# Interface edits in a nanobody against a bacterial acylphosphatase

The target is a bacterial acylphosphatase: MKGTRWLFSGRVQGVGFRWTCAERARLLGLDGWVRNLPDGRVEVLAQGPAGLVRQLLDHMKSNPGSIHVDTVTESPEPAEPAEPGFRVRR

The starting nanobody, numbered sequentially along its chain, is: EVQLVESGGGLVQAGGSLRLSCAASGSISSIIRMGWYRQAPGKQRVVVASIFSSGSTYYSNSVKGRFTISRDNAKNTVYLQMNSLKPEDTAVYYCWLLDSGVNHYWGQGTQVTVSS

Structure prediction before any mutation:
């Protein structure tokens, strides 16, 4: 399956989003990354089985901890993973 | 500690087939995912195929329809059946394993060479 890209808006920076996302994605065995964008959104690339990718999305949308997601946009990601694992990017 | 041992590599003519095997041994926690990566000379290592504990599979676009990944859970072994091989498939193939502790393990690699 191809990767999936999300843009999360809301109270998503400075609230532990990147760490929370990476921890769950790693436990699910997904590849990809998460990073803060200059416009205050968080960008996520997740690659893996559709059910596990959806579990990651559902977890982040459940507003864990101090996180509060207002909107999520989803698009396909054409790039294939170069290395296994899930990373926090700059 | 887990060790991964690949086998089944070799030299084959274009259009041929090979079957790679990778056996995991040692103190194995629950396996989340196993797979195959390859590295051609002068290139970055890239994913070929992987299989999750659920049985879900992933194939890179370059190998879809030609390669099949499978696993034997009783033997902690993953296989890669490679059909319709092309010179572009020439690379060192590495077995990879992700366990429930988020530990990554790599095999030593096995050379696959496809001549035209």
């Amino acid at each position: 399956m191809k990767g999936t890209r999300w843009l999360f808006s809301g109270r998503v920076q400075g609230v532990g989003f990147r760490w929370t996302c990476a921890e769950r994605a790693r436990l699910l065995g997904l590849d990809g990354w998460v990073r803060n964008l200059p416009d205050g959104r968080v960008e996520v690339l997740a690659q893996g089985p559709a059910g596990l990718v959806r579990q990651l999305l559902d977890h982040m949308k459940s507003n864990p901890g101090s996180i509060h997601v207002d909107t999520v946009t989803e698009s396909p990601e054409p790039a294939e993973p170069a290395e296994p694992g899930f990373r926090v990017r700059r | 500690e887990v060790q991964l041992v690949e086998s089944g590599g070799g030299l084959v003519q274009a259009g041929g087939s090979l079957r790679l095997s990778c056996a995991a041994s040692g103190s194995i926690s629950s396996i989340i995912r196993m797979g195959w990566y390859r590295q051609a000379p002068g290139k970055q290592r890239v994913v070929v195929a992987s299989i999750f504990s659920s049985g879900s599979t992933y194939y890179s676009n370059s190998v879809k329809g030609r390669f099949t990944i499978s696993r034997d859970n009783a033997k902690n072994t993953v296989y890669l059946q490679m059909n319709s091989l092309k010179p572009e498939d020439t690379a060192v193939y590495y077995c990879w394993l992700l366990d429930s502790g988020v530990n990554h393990y790599w095999g030593q690699g096995t050379q696959v060479t496809v001549s035209s």

All structures and binding effects described here are computed rather than measured.

## Y58D + W96F

In the starting nanobody, Tyr58 of CDR2 rests against the target's Met1, and Trp96 of CDR3 against its Pro84. The candidate carrying Y58D + W96F comes out far ahead in the prediction and becomes the template for further edits.

Both smaller side chains keep their partners, and Asp58 also reaches target Pro49. Elsewhere, binder Ile32, Val47 and Phe52 gain contacts with target Leu27, Met1 and Gly29, respectively, while binder Asn61 loses a hydrogen bond to Glu80 and Val102 leaves Leu27. Less bulk may let the nanobody settle more closely, though neither edit can be credited alone.

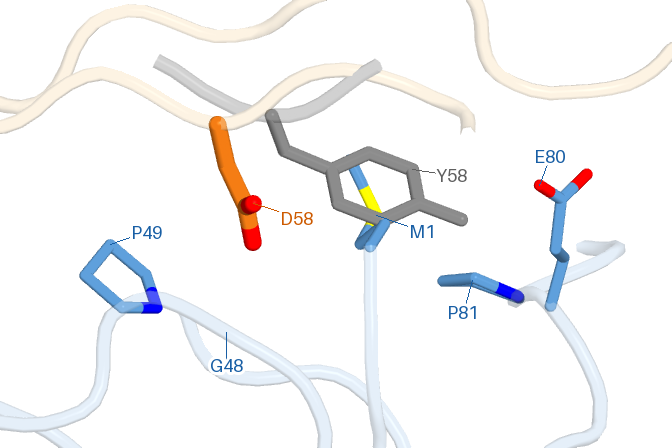
Y58D near target Met1 and Pro49, with the old side chain in gray, the new one in orange and target residues in blue. In every panel, a dashed line is a polar contact in that particular model; the text goes by what most predictions agree on, which may be fewer bonds.

## S56N + S100T

Ser56 in CDR2 lies against target Pro49, while Ser100 in CDR3 only grazes target Leu27. Changing them to asparagine and threonine is predicted to impair binding, and the template stays.

Both positions keep their contacts, and framework Tyr37 gains a hydrogen bond to target Asp31. The contacts do not explain the result.

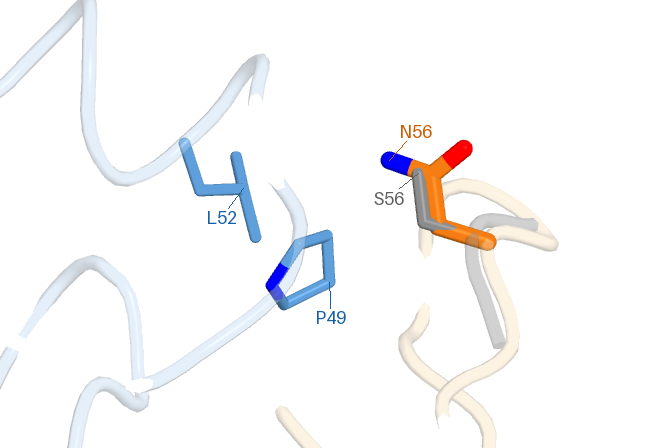
S56N beside target Pro49 and Leu52.

## I32V + T57I

This candidate shortens CDR1 Ile32, which contacts target Leu27, and replaces CDR2 Thr57, which brushes target Pro49. The pair is computed to be unfavorable and is dropped.

Val32 only skims target Leu27, Leu28 and Gly29, Ile57 finds no lasting partner, and binder Val47 loses target Pro81. Valine may be too short to preserve the hydrophobic contact with the target's helix.

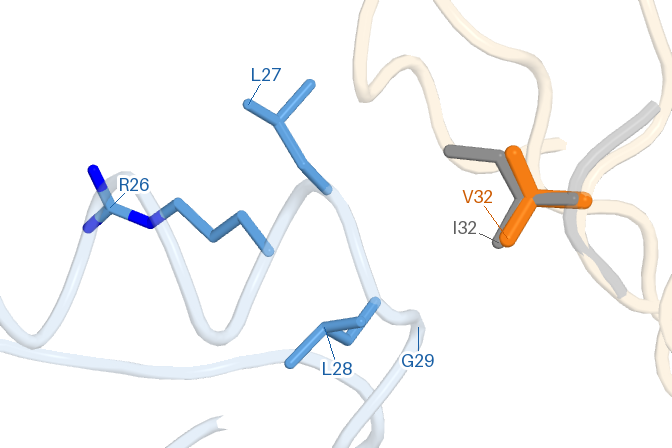
I32V next to target Leu27, Leu28 and Gly29.

## D58L + Y59M

In CDR2, Asp58 touches target Met1 and Pro49, and Tyr59 forms a backbone-to-backbone hydrogen bond with Met1. With leucine and methionine in their places, the candidate falls behind the template in the prediction.

Leu58 adds contact with target Gly48, Met59 keeps the backbone bond, and binder Tyr37 gains a hydrogen bond to target Asp31. However, binder Ile32, Val47 and Asn61 lose their respective contacts with target Leu27, Pro81 and Glu80. The extra local packing may come at the expense of the wider fit.

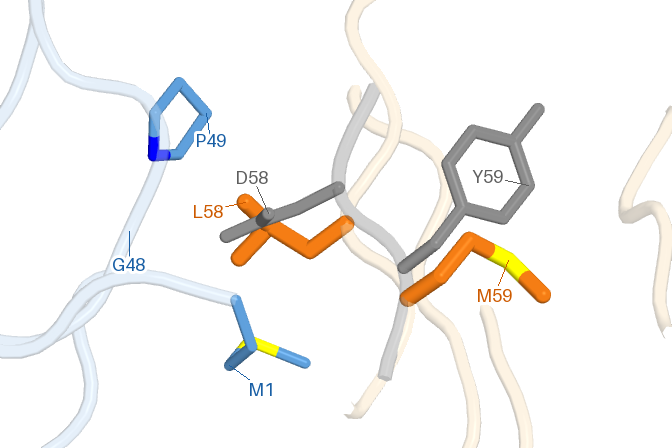
D58L + Y59M with target Met1, Gly48 and Pro49.

## D58W + Y59L

The same binder residues beside target Met1, Asp58 and Tyr59, now become tryptophan and leucine. These edits are expected to hurt binding severely and are not kept.

The nanobody can no longer be placed reliably, so its contacts are unknown. A bulky ring at position 58 may crowd the interface, although the leucine could also contribute.

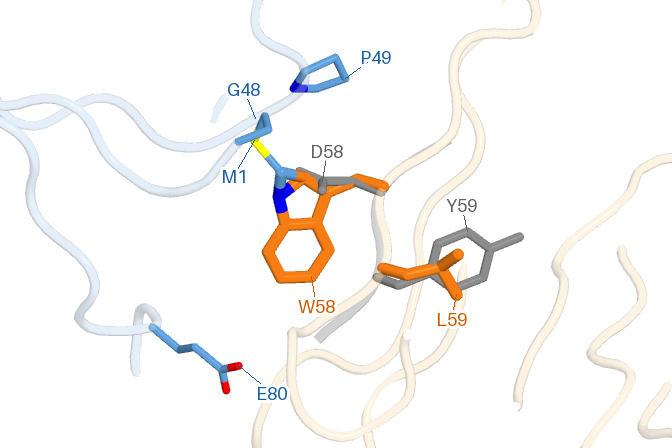
D58W + Y59L near target Met1, Gly48, Pro49 and Glu80.

## I32Y + L98S

Binder Ile32 leans on target Leu27, and CDR3 Leu98 covers target Gly29. Substituting tyrosine and serine is computed to be strongly unfavorable, leaving the template unchanged.

No dependable bound arrangement emerges. Tyrosine may be too large for the space beside the helix, and serine too short to reach its end, but the effects cannot be separated.

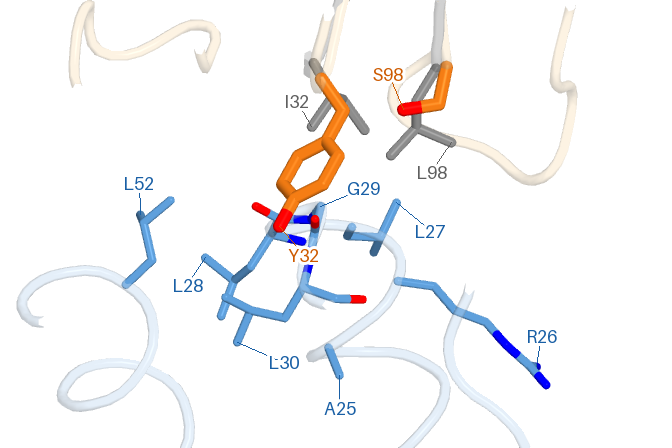
I32Y + L98S laid onto the template's pose, near target Arg26, Leu27 and Gly29.

## S50R + L98Q

Here arginine replaces CDR2 Ser50, which has no consistent partner, and glutamine replaces binder Leu98 over target Gly29. The combination is predicted to improve binding, and both edits enter the template.

Arg50 forms a salt bridge with target Asp31, which already pairs with CDR1 Arg33. Gln98 hydrogen-bonds to the backbone of target Arg26, and Arg33 now also lies against Gly29. Both new side chains are long and polar, which plausibly lets them satisfy groups that serine cannot reach and leucine cannot bond to.

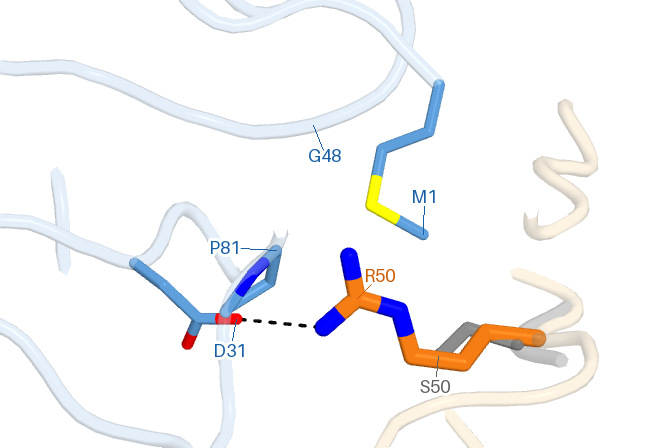
S50R with target Asp31, Met1, Gly48 and Pro81.

## F96W + Q98V

Binder Phe96, against target Pro84, reverts to tryptophan, while Gln98, bonded to the backbone of target Arg26, becomes valine. The prediction puts this candidate far behind, and it is set aside.

Its position on the target is uncertain. Valine cannot make glutamine's side-chain hydrogen bond, and the larger ring may fit less well. Trp96 does contact Pro84 in the starting design, so it is not excluded in every setting.

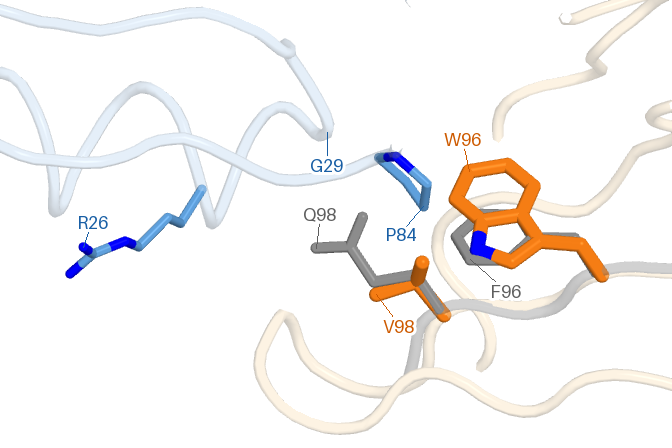
F96W + Q98V overlaid on the template's pose, with target Arg26, Gly29 and Pro84.

## R33K + R50S

Binder Arg33 and Arg50 both pair with target Asp31, and Arg33 also rests on target Gly29 and bonds to its backbone. Exchanging them for lysine and serine is expected to hurt, so the arginines remain.

Lys33 keeps the salt bridge and hydrogen bond but not the packing against Gly29. Ser50 loses Asp31 and merely brushes target Met1. Reduced charge pairing and looser packing are both plausible causes.

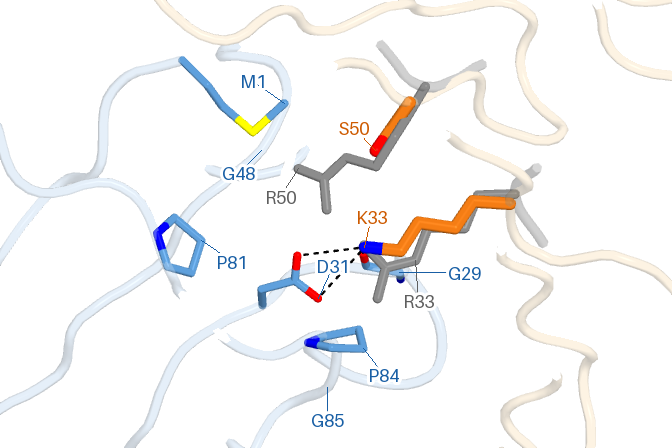
R33K + R50S around target Asp31, Gly29 and Met1.

## F52W + S54G

In CDR2, Phe52 sits on target Gly29, Pro49 and Leu52, while Ser54 makes only glancing contact with that leucine. F52W + S54G is computed to be favorable and is carried forward.

Trp52 retains the ring's contacts, extends to target Gly48 and hydrogen-bonds to the backbone of target Leu28. Gly54 has no steady partner, and binder Asp58 loses Pro49. The indole's broader face and NH donor offer a likely explanation, though glycine may also help the loop turn.

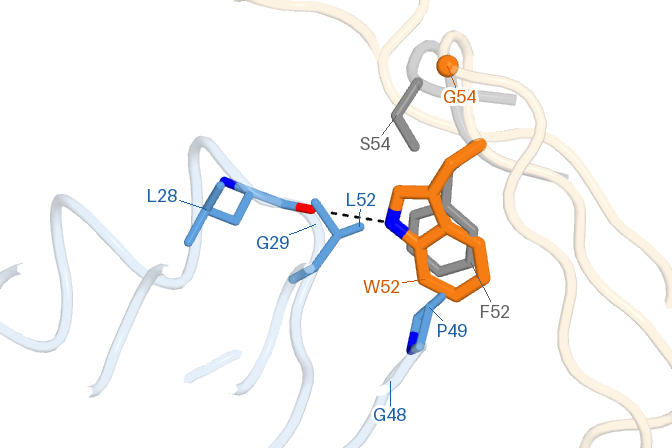
F52W + S54G against target Leu28, Gly29, Gly48, Pro49 and Leu52.

## R33K + R50K

The binder arginines paired with target Asp31 both become lysine, preserving their charge. Predicted binding is greatly impaired, and the template is retained.

Each lysine still forms its salt bridge, and Lys50 also touches target Met1 and bonds to Gln47. However, Lys33 loses its packing against target Gly29, and binder Trp52 loses its bond to Leu28 and its contacts with Gly29 and Leu52. Charge alone appears insufficient: arginine's flat guanidinium group may help hold the geometry that Trp52 needs.

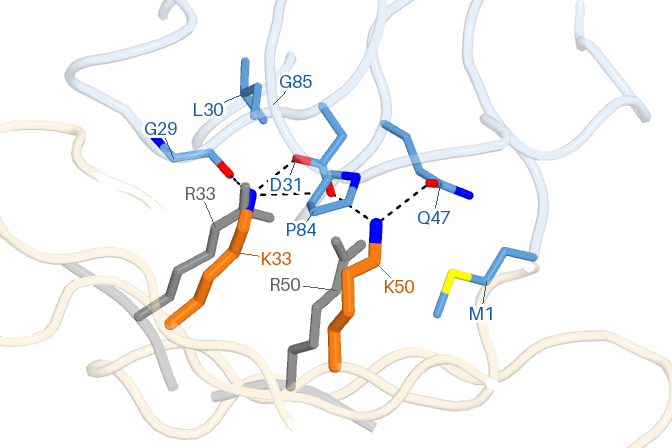
R33K + R50K with target Met1, Gly29, Asp31 and Gln47.

## S56Y + D58V

Binder Ser56 and Asp58 contact target Pro49 and Met1, respectively. The candidate with tyrosine and valine at these positions comes out behind in the prediction and is not adopted.

Tyr56 adds target Leu52 and Val58 adds Pro49, so lost contacts are not the explanation. These positions may simply suit small polar residues better.

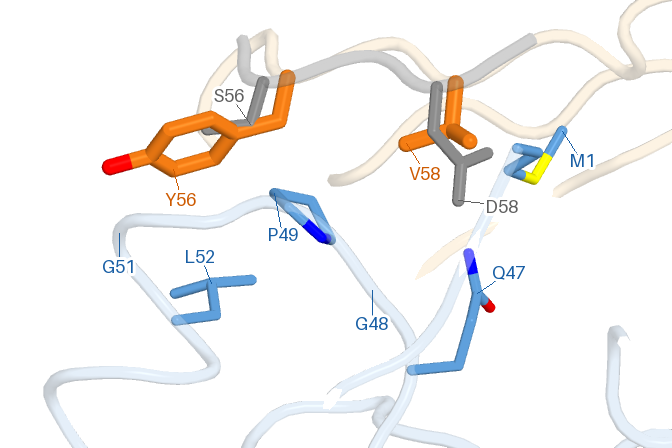
S56Y + D58V beside target Met1, Pro49 and Leu52.

## D58P + S100I

Proline replaces binder Asp58 against target Met1, and isoleucine replaces binder Ser100 at the fringe of target Leu27. The computed effect is unfavorable, and neither edit is kept.

The contacts are unchanged and give no clear reason. Losing the negative charge or constraining the backbone with proline could be responsible.

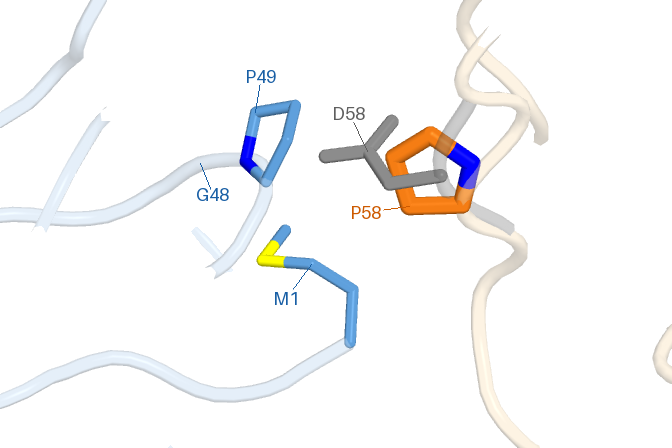
D58P near target Met1, Gly48 and Pro49.

## R33S + Y59S

Binder Arg33 engages target Gly29 and Asp31, and Tyr59 bonds through its backbone to target Met1. Cutting both back to serine is predicted to impair binding, so the template stands.

Ser59 preserves the backbone bond, but Ser33 has no stable contact. Binder Trp52 also loses its bond to target Leu28 and its contact with Gly29, and binder Gln98 loses its bond to Arg26. This suggests that Arg33 supports its neighbors' interactions as well as its own.

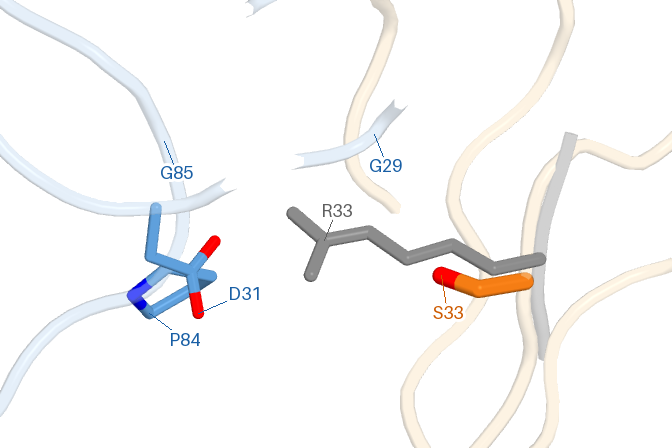
R33S with target Gly29, Asp31, Pro84 and Gly85.

## W52S + F96G

This candidate removes the rings of binder Trp52, which spans the target patch around Gly29 and Pro49, and Phe96, which meets target Pro84. It is expected to hurt binding greatly and is discarded.

The prediction yields no trustworthy complex. Serine and glycine probably leave too little nonpolar surface to cover these patches.

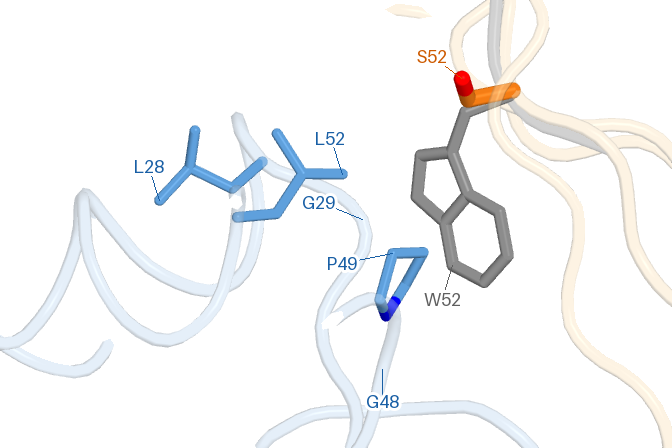
W52S laid onto the template's pose, with target Leu28, Gly29, Pro49 and Leu52.

## Y59R + S100A

Binder Tyr59, bonded to target Met1, becomes arginine, and Ser100, in faint contact with target Leu27, becomes alanine. Predicted binding is essentially unchanged, and the template stays as it is.

Arg59 keeps the backbone bond and Ala100 the same marginal contact. A main-chain interaction needs no particular side chain, which probably explains the tolerance at position 59.

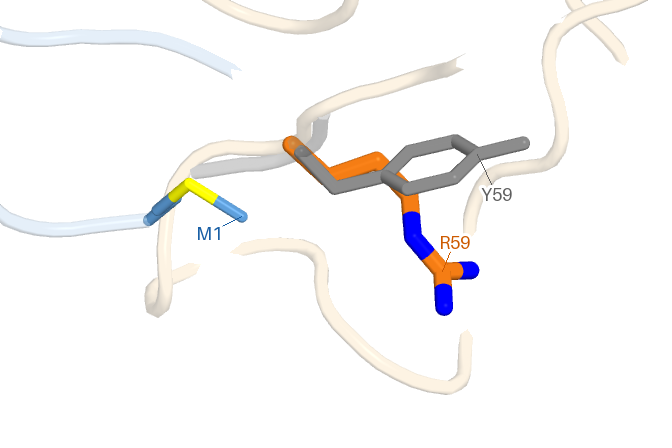
Y59R beside target Met1.

## R50Y + W52D

Binder Arg50 pairs with target Asp31, while Trp52 covers the adjacent patch and bonds to target Leu28. With tyrosine and aspartate in their places, the candidate comes out far behind in the prediction and is not retained.

No reliable binding geometry is found. The edits remove a positive charge and a broad hydrophobic face, and the new carboxylate may be repelled by Asp31.

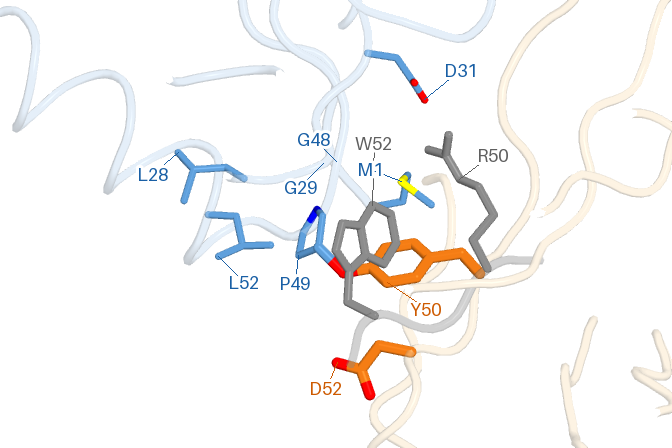
R50Y + W52D superimposed on the template's pose, near target Leu28, Asp31 and Pro49.

## R33K + F96M

Lysine replaces binder Arg33 at target Gly29 and Asp31, and methionine replaces binder Phe96 at target Pro84. The pair is computed to be unfavorable and is left out.

Lys33 again keeps the polar interactions without the packing against Gly29, and Met96 makes no persistent contact. A flexible chain probably covers proline less well than an aromatic ring, though either edit may carry the cost.

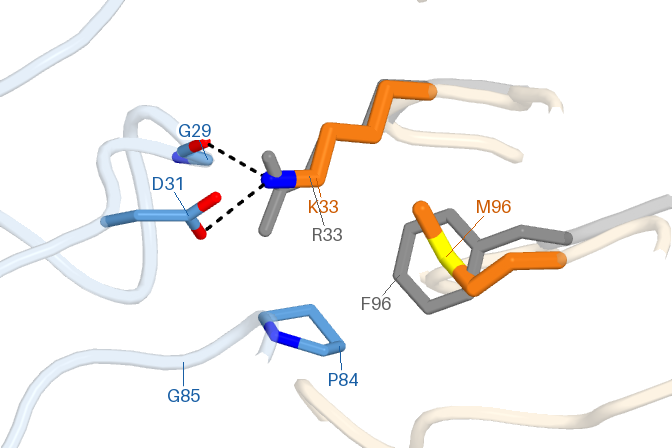
R33K + F96M with target Gly29, Asp31 and Pro84.

## The resulting design and the target's preferences

The best design carries S50R + F52W + S54G + Y58D + W96F + L98Q. It comes out far ahead of the start in the prediction, with a confidently modelled interface.

Its sequence is: EVQLVESGGGLVQAGGSLRLSCAASGSISSIIRMGWYRQAPGKQRVVVARIWSGGSTDYSNSVKGRFTISRDNAKNTVYLQMNSLKPEDTAVYYCFLQDSGVNHYWGQGTQVTVSS

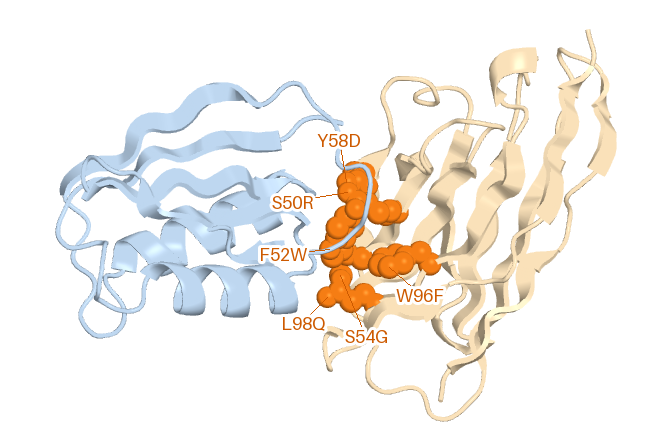
The whole complex, with the target in pale blue, the binder in pale orange and side chains that differ from the start as orange spheres.

The predictions favor arginines at binder positions 33 and 50, converging on target Asp31, beside a tryptophan at 52 that covers target Gly29, Gly48, Pro49 and Leu52 and bonds to the Leu28 backbone. Around target Pro84 they favor binder Phe96, alongside the unedited Tyr37, His104 and Trp106. At the target's helix they favor binder Ile32 against Leu27 and binder Gln98 bonded to the Arg26 backbone. Small polar residues, Ser56 and Asp58, appear to suit the binder surface facing target Pro49 and Met1, while positions 59 and 100 tolerate some variation.

The predictions disfavor lysine or serine in place of the arginines, loss of the rings at 52 and 96, and bulky or nonpolar residues at 58, even when these add contacts. Because every candidate combines edits, each preference at a single position remains an inference.